# Nanobody design against the Rho-binding antiterminator of a Chitinophagaceae bacterium

Target sequence: METNQTEKYVPINCDFYDELEALATIGKRVNVIYQEGGSQVETAGVVRDLYAHDGIEYMKLDTGVIFRLDKLVQIDGKIPPNVC

Starting nanobody, numbered sequentially like the target: QVQLVESGGGSVQAGGSLRLSCAASGKTSLISVMGWFRQAPGKEREGVAALTVKYRTTYYADSVKGRFTVSLDNAKNTVYLQMNSLKPEDTALYYCAAIVSLPGSELPSDRTWYWGQGTQVTVSA

A model of the two together, with the target as the first chain:
């Protein structure tokens, strides 16, 4: 968690966020790949929450996994665009 | 600032079809996601179908996939839920929802939800 605290958060693309919100709305189980400490982590779960804390946006899975949205590499094969 | 009006609910026999409509009015240009929820007596409200306005991507709960289709008529600001092969377990109060982006916000997660009043769907065996 704290290994990524020093990097400036860049909000993800707004249209891509809409896709995340739709997935969370219907409670879909997803496969995600996110960046952590210079490595990529692949995991699966149901999107439990999408939230902001201190200007940083996060995804929380039902498994308890939490990561910053700007570290998302891929969700169900969809790759986030770099800009909003 | 967004108002949602549902219509098209009613009673049908199992195997039948219904088409729900949800007309949006007000500041509709800021709507980013539209969806349908349902709530049966004694159960929690559940998401049924969702559509992203920009990309027109559709998502469905597993219980309705292949039977329900969500679509958007952008010119009329109206989202539809076509419900085919209806089952008694589809009986519920169906709600339309719209997710609206906050103007001027730097964060995509800054958004407001609007809900319709609900329309009843009853499916008899």
């Amino acid at each position: 968690m704290e290994t990524n605290q020093t990097e400036k958060y860049v909000p993800i693309n707004c249209d891509f966020y809409d896709e995340l919100e739709a997935l969370a709305t219907i409670g879909k189980r997803v496969n995600v790949i996110y960046q952590e400490g210079g490595s990529q982590v692949e995991t699966a779960g149901v999107v439990r929450d999408l939230y902001a804390h201190d200007g940083i946006e996060y995804m929380k899975l039902d498994t308890g996994v939490i990561f910053r949205l700007d570290k998302l590499v891929q969700i169900d094969g969809k790759i986030p665009p770099n800009v909003c | 600032q967004v108002q949602l009006v549902e219509s098209g609910g009613g009673s049908v026999q199992a195997g039948g079809s219904l088409r729900l409509s949800c007309a949006a009015s007000g500041k509709t240009s800021l709507i980013s996601v539209m969806g349908w929820f349902r709530q049966a007596p004694g159960k929690e409200r559940e998401g049924v179908a969702a559509l992203t306005v920009k990309y027109r991507t559709t998502y469905y709960a597993d219980s309705v996939k292949g039977r329900f289709t969500v679509s958007l008529d952008n010119a009329k600001n109206t989202v539809y839920l076509q419900m085919n092969s209806l089952k008694p377990e589809d009986t519920a109060l169906y709600y339309c929802a719209a997710i609206v982006s906050l103007p001027g916000s730097e964060l995509p997660s800054d958004r407001t939800w609007y809900w319709g009043q609900g329309t009843q769907v009853t499916v008899s065996a």

All structures and binding outcomes here come from computation, not measurement.

## CDR3 and its neighbouring loops

The first candidate puts S109K into the starting design, which serves as the template until a candidate improves on it. Relative to the template, the predicted interaction with the target is weaker. The serine packs against target Y17 and E57 and hydrogen-bonds to E57, partly through backbone. Lysine gives this up for a contact with target C14 and forms no salt bridge, so the lost hydrogen bonds are a likely cost.

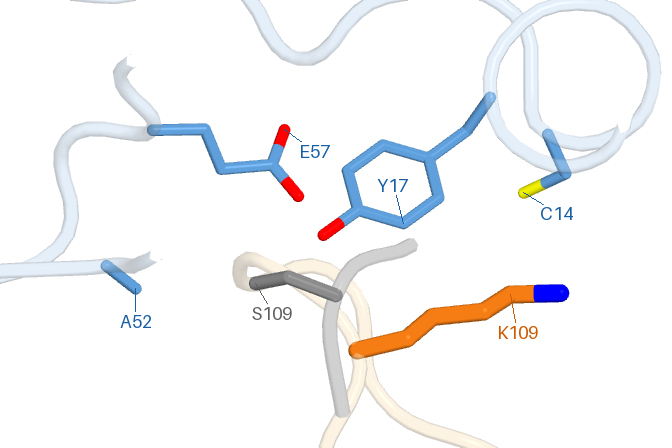
Binder edit S109K near target C14, Y17, A52 and E57, with the old side chain gray, the new one orange and target residues blue. Only one of the repeated predictions is pictured each time, with dashes for its possible hydrogen bonds; a bond that most other predictions lack is treated as absent in the text.

Adding V33I/Y59F/P108A to the binder should make binding weaker. F59 keeps the tyrosine's packing on target A22, L23 and I26 but lacks the hydroxyl that bonds to E19. Binder T52 and T57 also lose their hydrogen bonds to E19, which may leave that carboxylate poorly satisfied. I33 shifts from target D18 to E21, and A108 no longer reaches target C14.

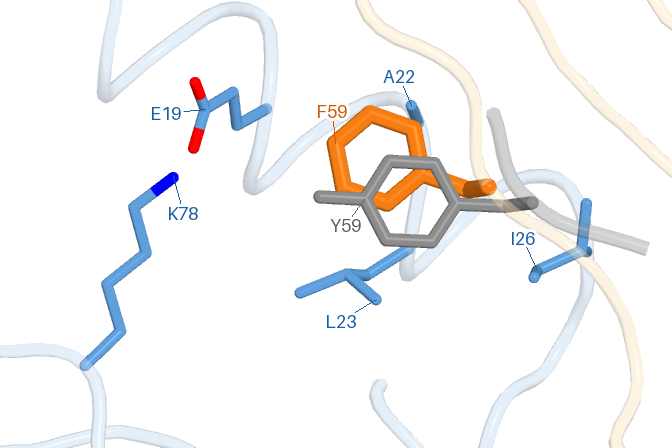
Binder edit Y59F with target E19, A22, L23 and I26.

In the T52I/L107F/S109D variant, the predicted interaction is greatly weakened. No reliable bound arrangement emerges, so contacts cannot explain the result. Plausibly, I52 sacrifices the hydrogen bond to target E19 and D109 brings a negative charge beside target E57.

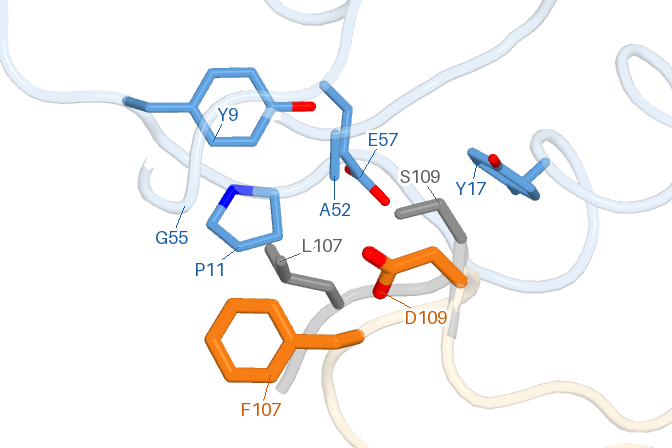
Binder edits L107F/S109D near target P11, Y17, G55 and E57.

The modelled grip of Y59W/S109A/R111S loosens sharply, and its placement on the target is also uncertain. The edits remove the side chains that hydrogen-bond to target E19 and E57, along with the arginine that pairs with target D18 and E21. Any of these losses could contribute.

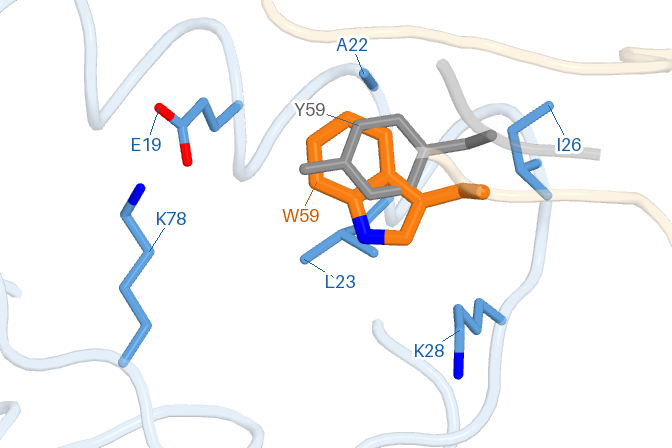
Binder edit Y59W near target E19, A22, L23 and I26.

Relative to the template, T52Y/L107V/P108V makes the predicted interaction much weaker, with no dependable complex to inspect. Tyrosine may be too large for the threonine's place against target D18 and E19. The valines also reshape the part of CDR3 that lies on target P11, C14 and Y17.

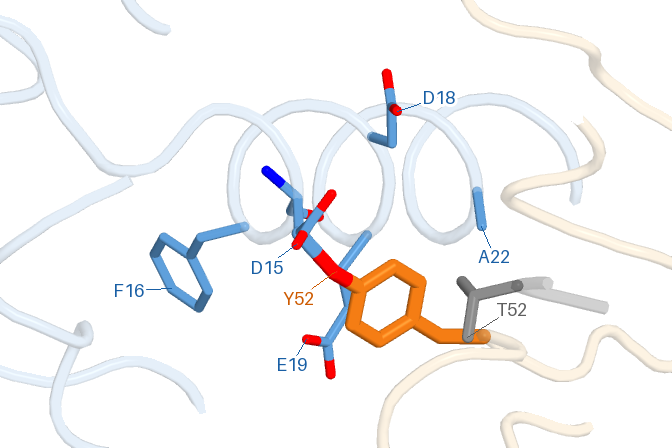
Binder edit T52Y near target D15, D18, E19 and A22.

## The acidic helix and the adjacent strands

Adding A50I/Y55E/R111H should weaken binding. H111 hydrogen-bonds to target D18 but replaces neither of the arginine's salt bridges to D18 and E21. E55 pairs with target K78, yet sits close to the like charge of E19. I50 trades target T25 for I26. Making the binder more negative probably suits this acidic helix poorly.

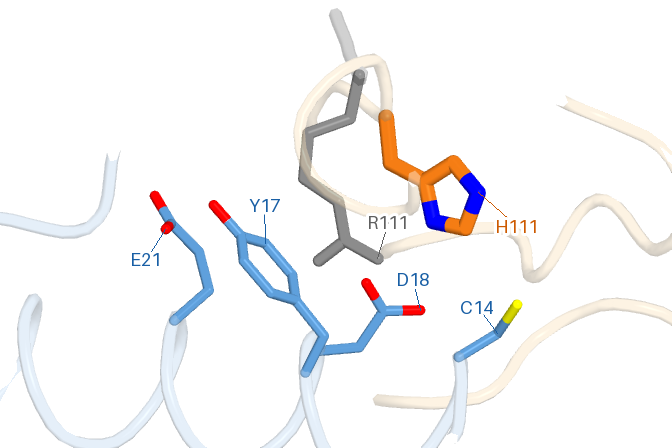
Binder edit R111H with target C14, Y17, D18 and E21.

In the S109L variant, the computed interaction is weakened. Leucine packs against target Y17, L50, Y51 and A52, but the hydrogen bonds to E57 disappear. As with S109K, binder S32 also loses its bond to target D18. The broader packing apparently does not make up for the serine's polar contacts.

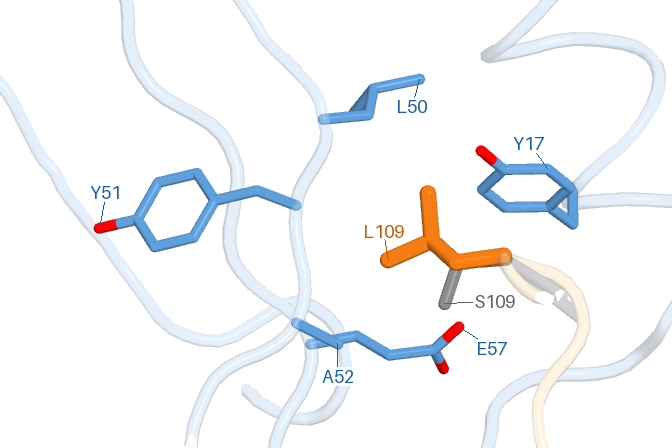
Binder edit S109L with target Y17, L50, Y51, A52 and E57.

The predicted grip of I31T/S32R/R111K neither tightens nor loosens appreciably, so the template stays. R32 turns a hydrogen bond to target D18 into a salt bridge. K111 gives up D18, keeps the bridge to target E21, and hydrogen-bonds to Y17 and the L50 backbone. Binder position 31 makes no lasting contact with either side chain. Gains and losses may cancel.

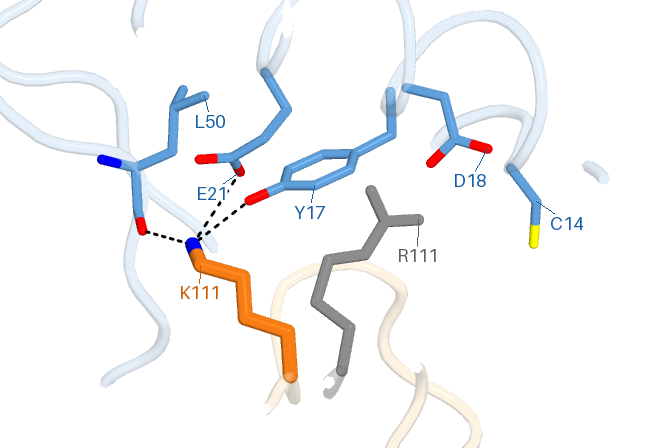
Binder edit R111K with target Y17, D18, E21 and L50.

Relative to the template, S32D/K54L/Y55K makes the predicted interaction weaker. D32 places a carboxylate next to target D18, and L54 keeps the packing on target D15 but loses the salt bridge. K55 touches D15 without restoring that bridge and loses the tyrosine's contact with target E19. Poorer charge matching is a likely explanation.

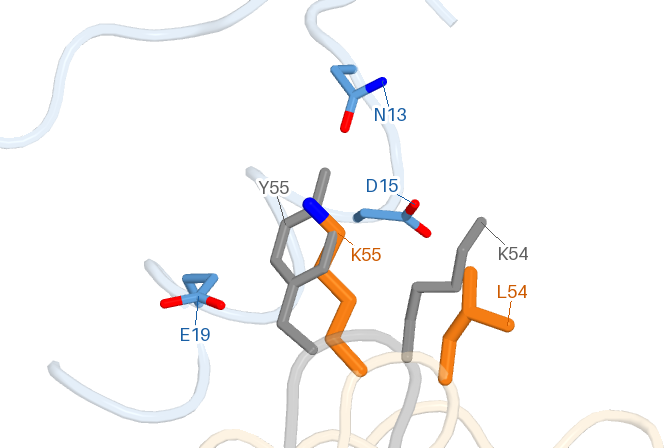
Binder edits K54L/Y55K near target N13, D15 and E19.

Adding S32I/P108T/S109R should make binding weaker. R109 forms a salt bridge with target E57 in place of the serine's hydrogen bonds. T108 leaves target C14 and Y17 for A52, while I32 exchanges the hydrogen bond to target D18 for packing on E21. A new charge pair evidently does not guarantee a better candidate.

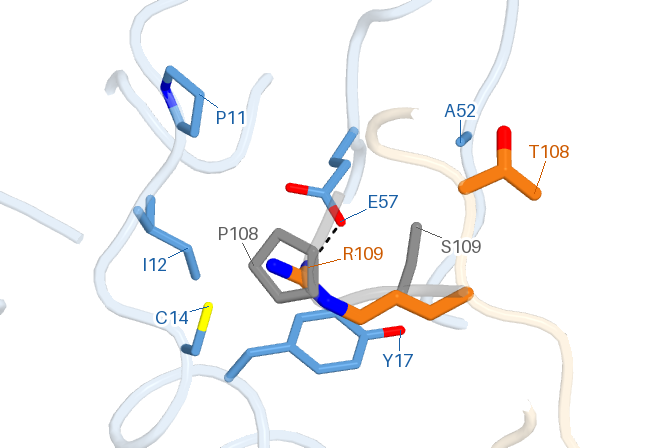
Binder edits P108T/S109R near target C14, Y17, A52 and E57.

## The helix face and the loop before it

In the T52K/L107V/S109P variant, the predicted interaction is severely weakened, and no trustworthy binding geometry is found. Lysine matches the charge of target D18 and E19 but may not fit there. Proline lacks both the serine hydroxyl and a backbone NH, so it could disrupt the bonding to target E57. Neither explanation is tested on its own.

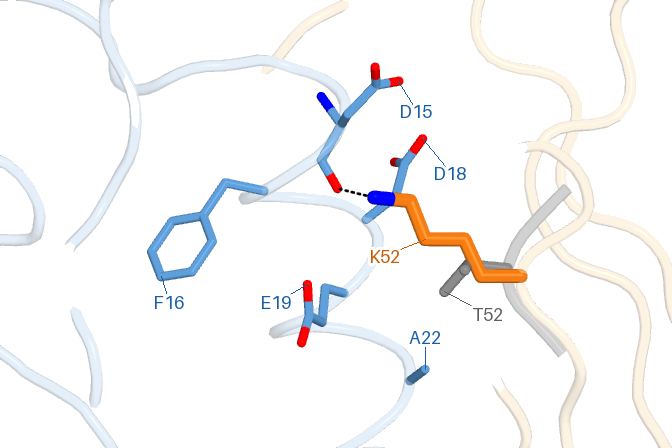
Binder edit T52K near target D15, D18, E19 and A22.

The modelled grip of S32M/T57R/P108S is about unchanged, and the edits are not kept. R57 forms a salt bridge with target E19 where threonine made a hydrogen bond. S108 gains a backbone hydrogen bond to target E57 but loses C14, and M32 only grazes target D18. These changes may offset one another.

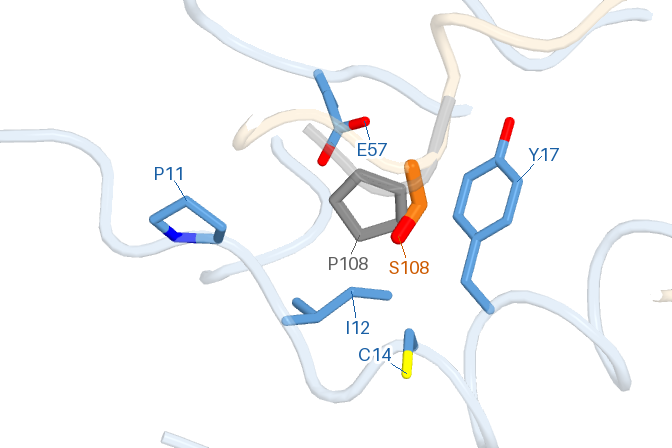
Binder edit P108S near target C14, Y17 and E57.

Relative to the template, V33I/T57K/S101R makes the predicted interaction stronger, and this candidate becomes the template. I33 covers target E21 as well as D18. K57 forms a salt bridge with target E19, despite the nearby positive charge of K78. R101 reaches target C14, where serine had no steady contact. Binder S32 and T52 lose their hydrogen bonds to D18 and E19, respectively. Added positive charge probably helps, though the edits cannot be credited separately.

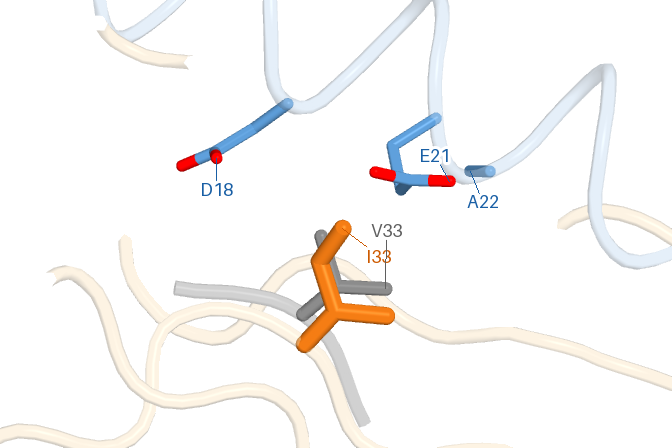
Binder edit V33I with target D18, E21 and A22.

Adding S32R to this template should make binding tighter, and the edit is carried forward. The serine now scarcely reaches target D18, whereas arginine packs against it and forms salt bridges with both D15 and D18. The gain belongs to this edit alone, probably because a long, positive side chain can span both carboxylates. In the earlier, roughly neutral I31T/S32R/R111K candidate, it paired only with D18 and had different neighbours.

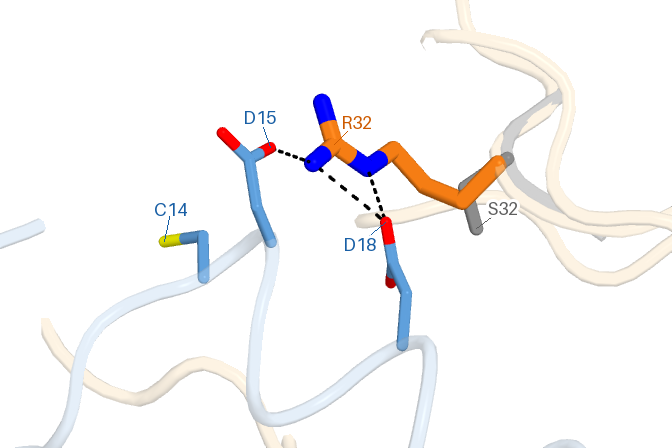
Binder edit S32R with target C14, D15 and D18.

In the A50W/L107S/R111Q variant, the computed interaction is greatly weakened. Q111 offers a hydrogen bond to target E21 in place of salt bridges to D18 and E21, although binder R101 picks up D18. S107 hydrogen-bonds to target E57 but abandons the leucine's packing on P11, G55 and E57. W50 touches the same target residues as alanine, A22 and T25, so its contacts reveal little. The lost charge and packing are plausible causes.

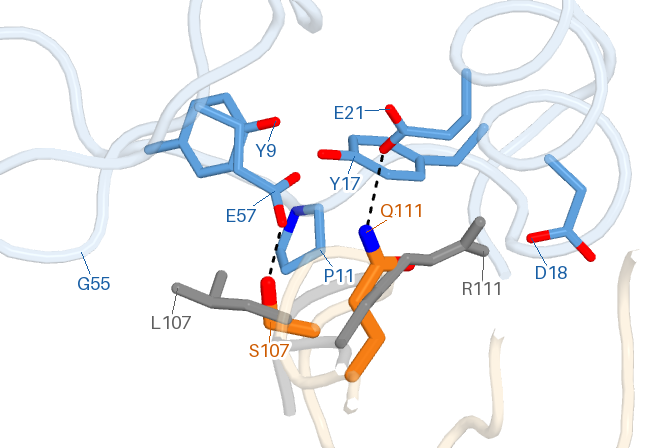
Binder edits L107S/R111Q near target P11, D18, E21, G55 and E57.

The predicted grip of K54R/Y55L/P108L tightens, and the edits join the template. R54 keeps the salt bridge to target D15, and L55 keeps the packing there. L108 retains target C14 and Y17, extends to I12, and adds a backbone hydrogen bond to E57. Binder R101 now pairs with target D18, and R111 bonds to the target L50 backbone, while binder L107 loses target P11. L108 shows the clearest local gain, but it is not tested alone.

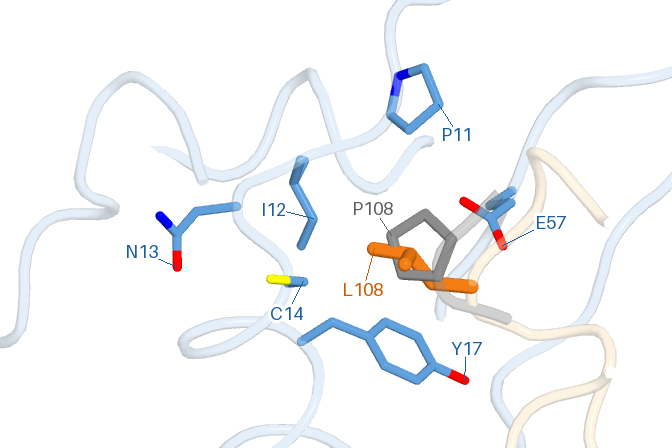
Binder edit P108L with target I12, C14, Y17 and E57.

## The full interface

The best design carries S32R/V33I/K54R/Y55L/T57K/S101R/P108L. It is predicted to bind far better than the starting nanobody, and its interface is modelled with confidence.

Final sequence: QVQLVESGGGSVQAGGSLRLSCAASGKTSLIRIMGWFRQAPGKEREGVAALTVRLRKTYYADSVKGRFTVSLDNAKNTVYLQMNSLKPEDTALYYCAAIVRLPGSELLSDRTWYWGQGTQVTVSA

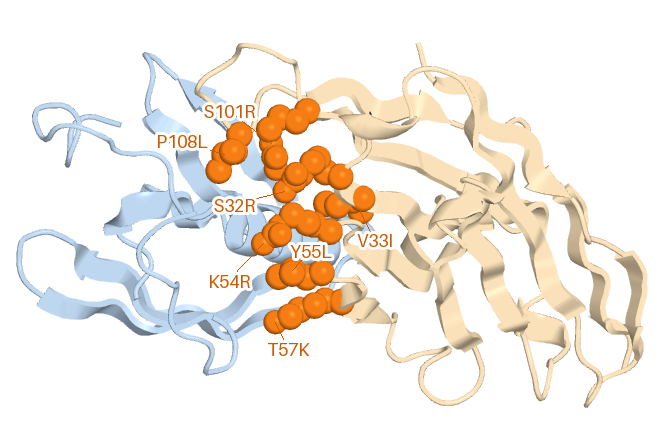
The final complex, with the target pale blue, the binder pale orange and side chains that differ from the start as orange spheres.

The predictions favor positive side chains along the target's acidic helix. Binder R32 and R54 pair with target D15, R32 and R101 with D18, K57 with E19, and R111 with E21. Only S32R is shown to help by itself. Lysine appears tolerable at binder position 111, while candidates with histidine, glutamine or serine there fare worse.

They also favor hydrophobic packing around these charges. Binder I33 lies on target D18 and E21, and L55 on D15. Binder F37, A50, Y59 and W113 together cover target A22, L23, T25 and I26, with the Y59 hydroxyl bonding to E19. In CDR3, L107 rests on target G55 and E57, and L108 on I12, C14 and Y17. Beside them, the small, polar S109 hydrogen-bonds to target E57, and every candidate that replaces it has weaker predicted binding.

The predictions argue against replacing that serine, placing acidic residues near target D18, E19 or E57, or removing the positive charge at binder position 54 or 111. Larger side chains at binder positions 50 and 52, and substitutions of Y59 or L107, also look unfavorable, though those edits are seen only in combination with others.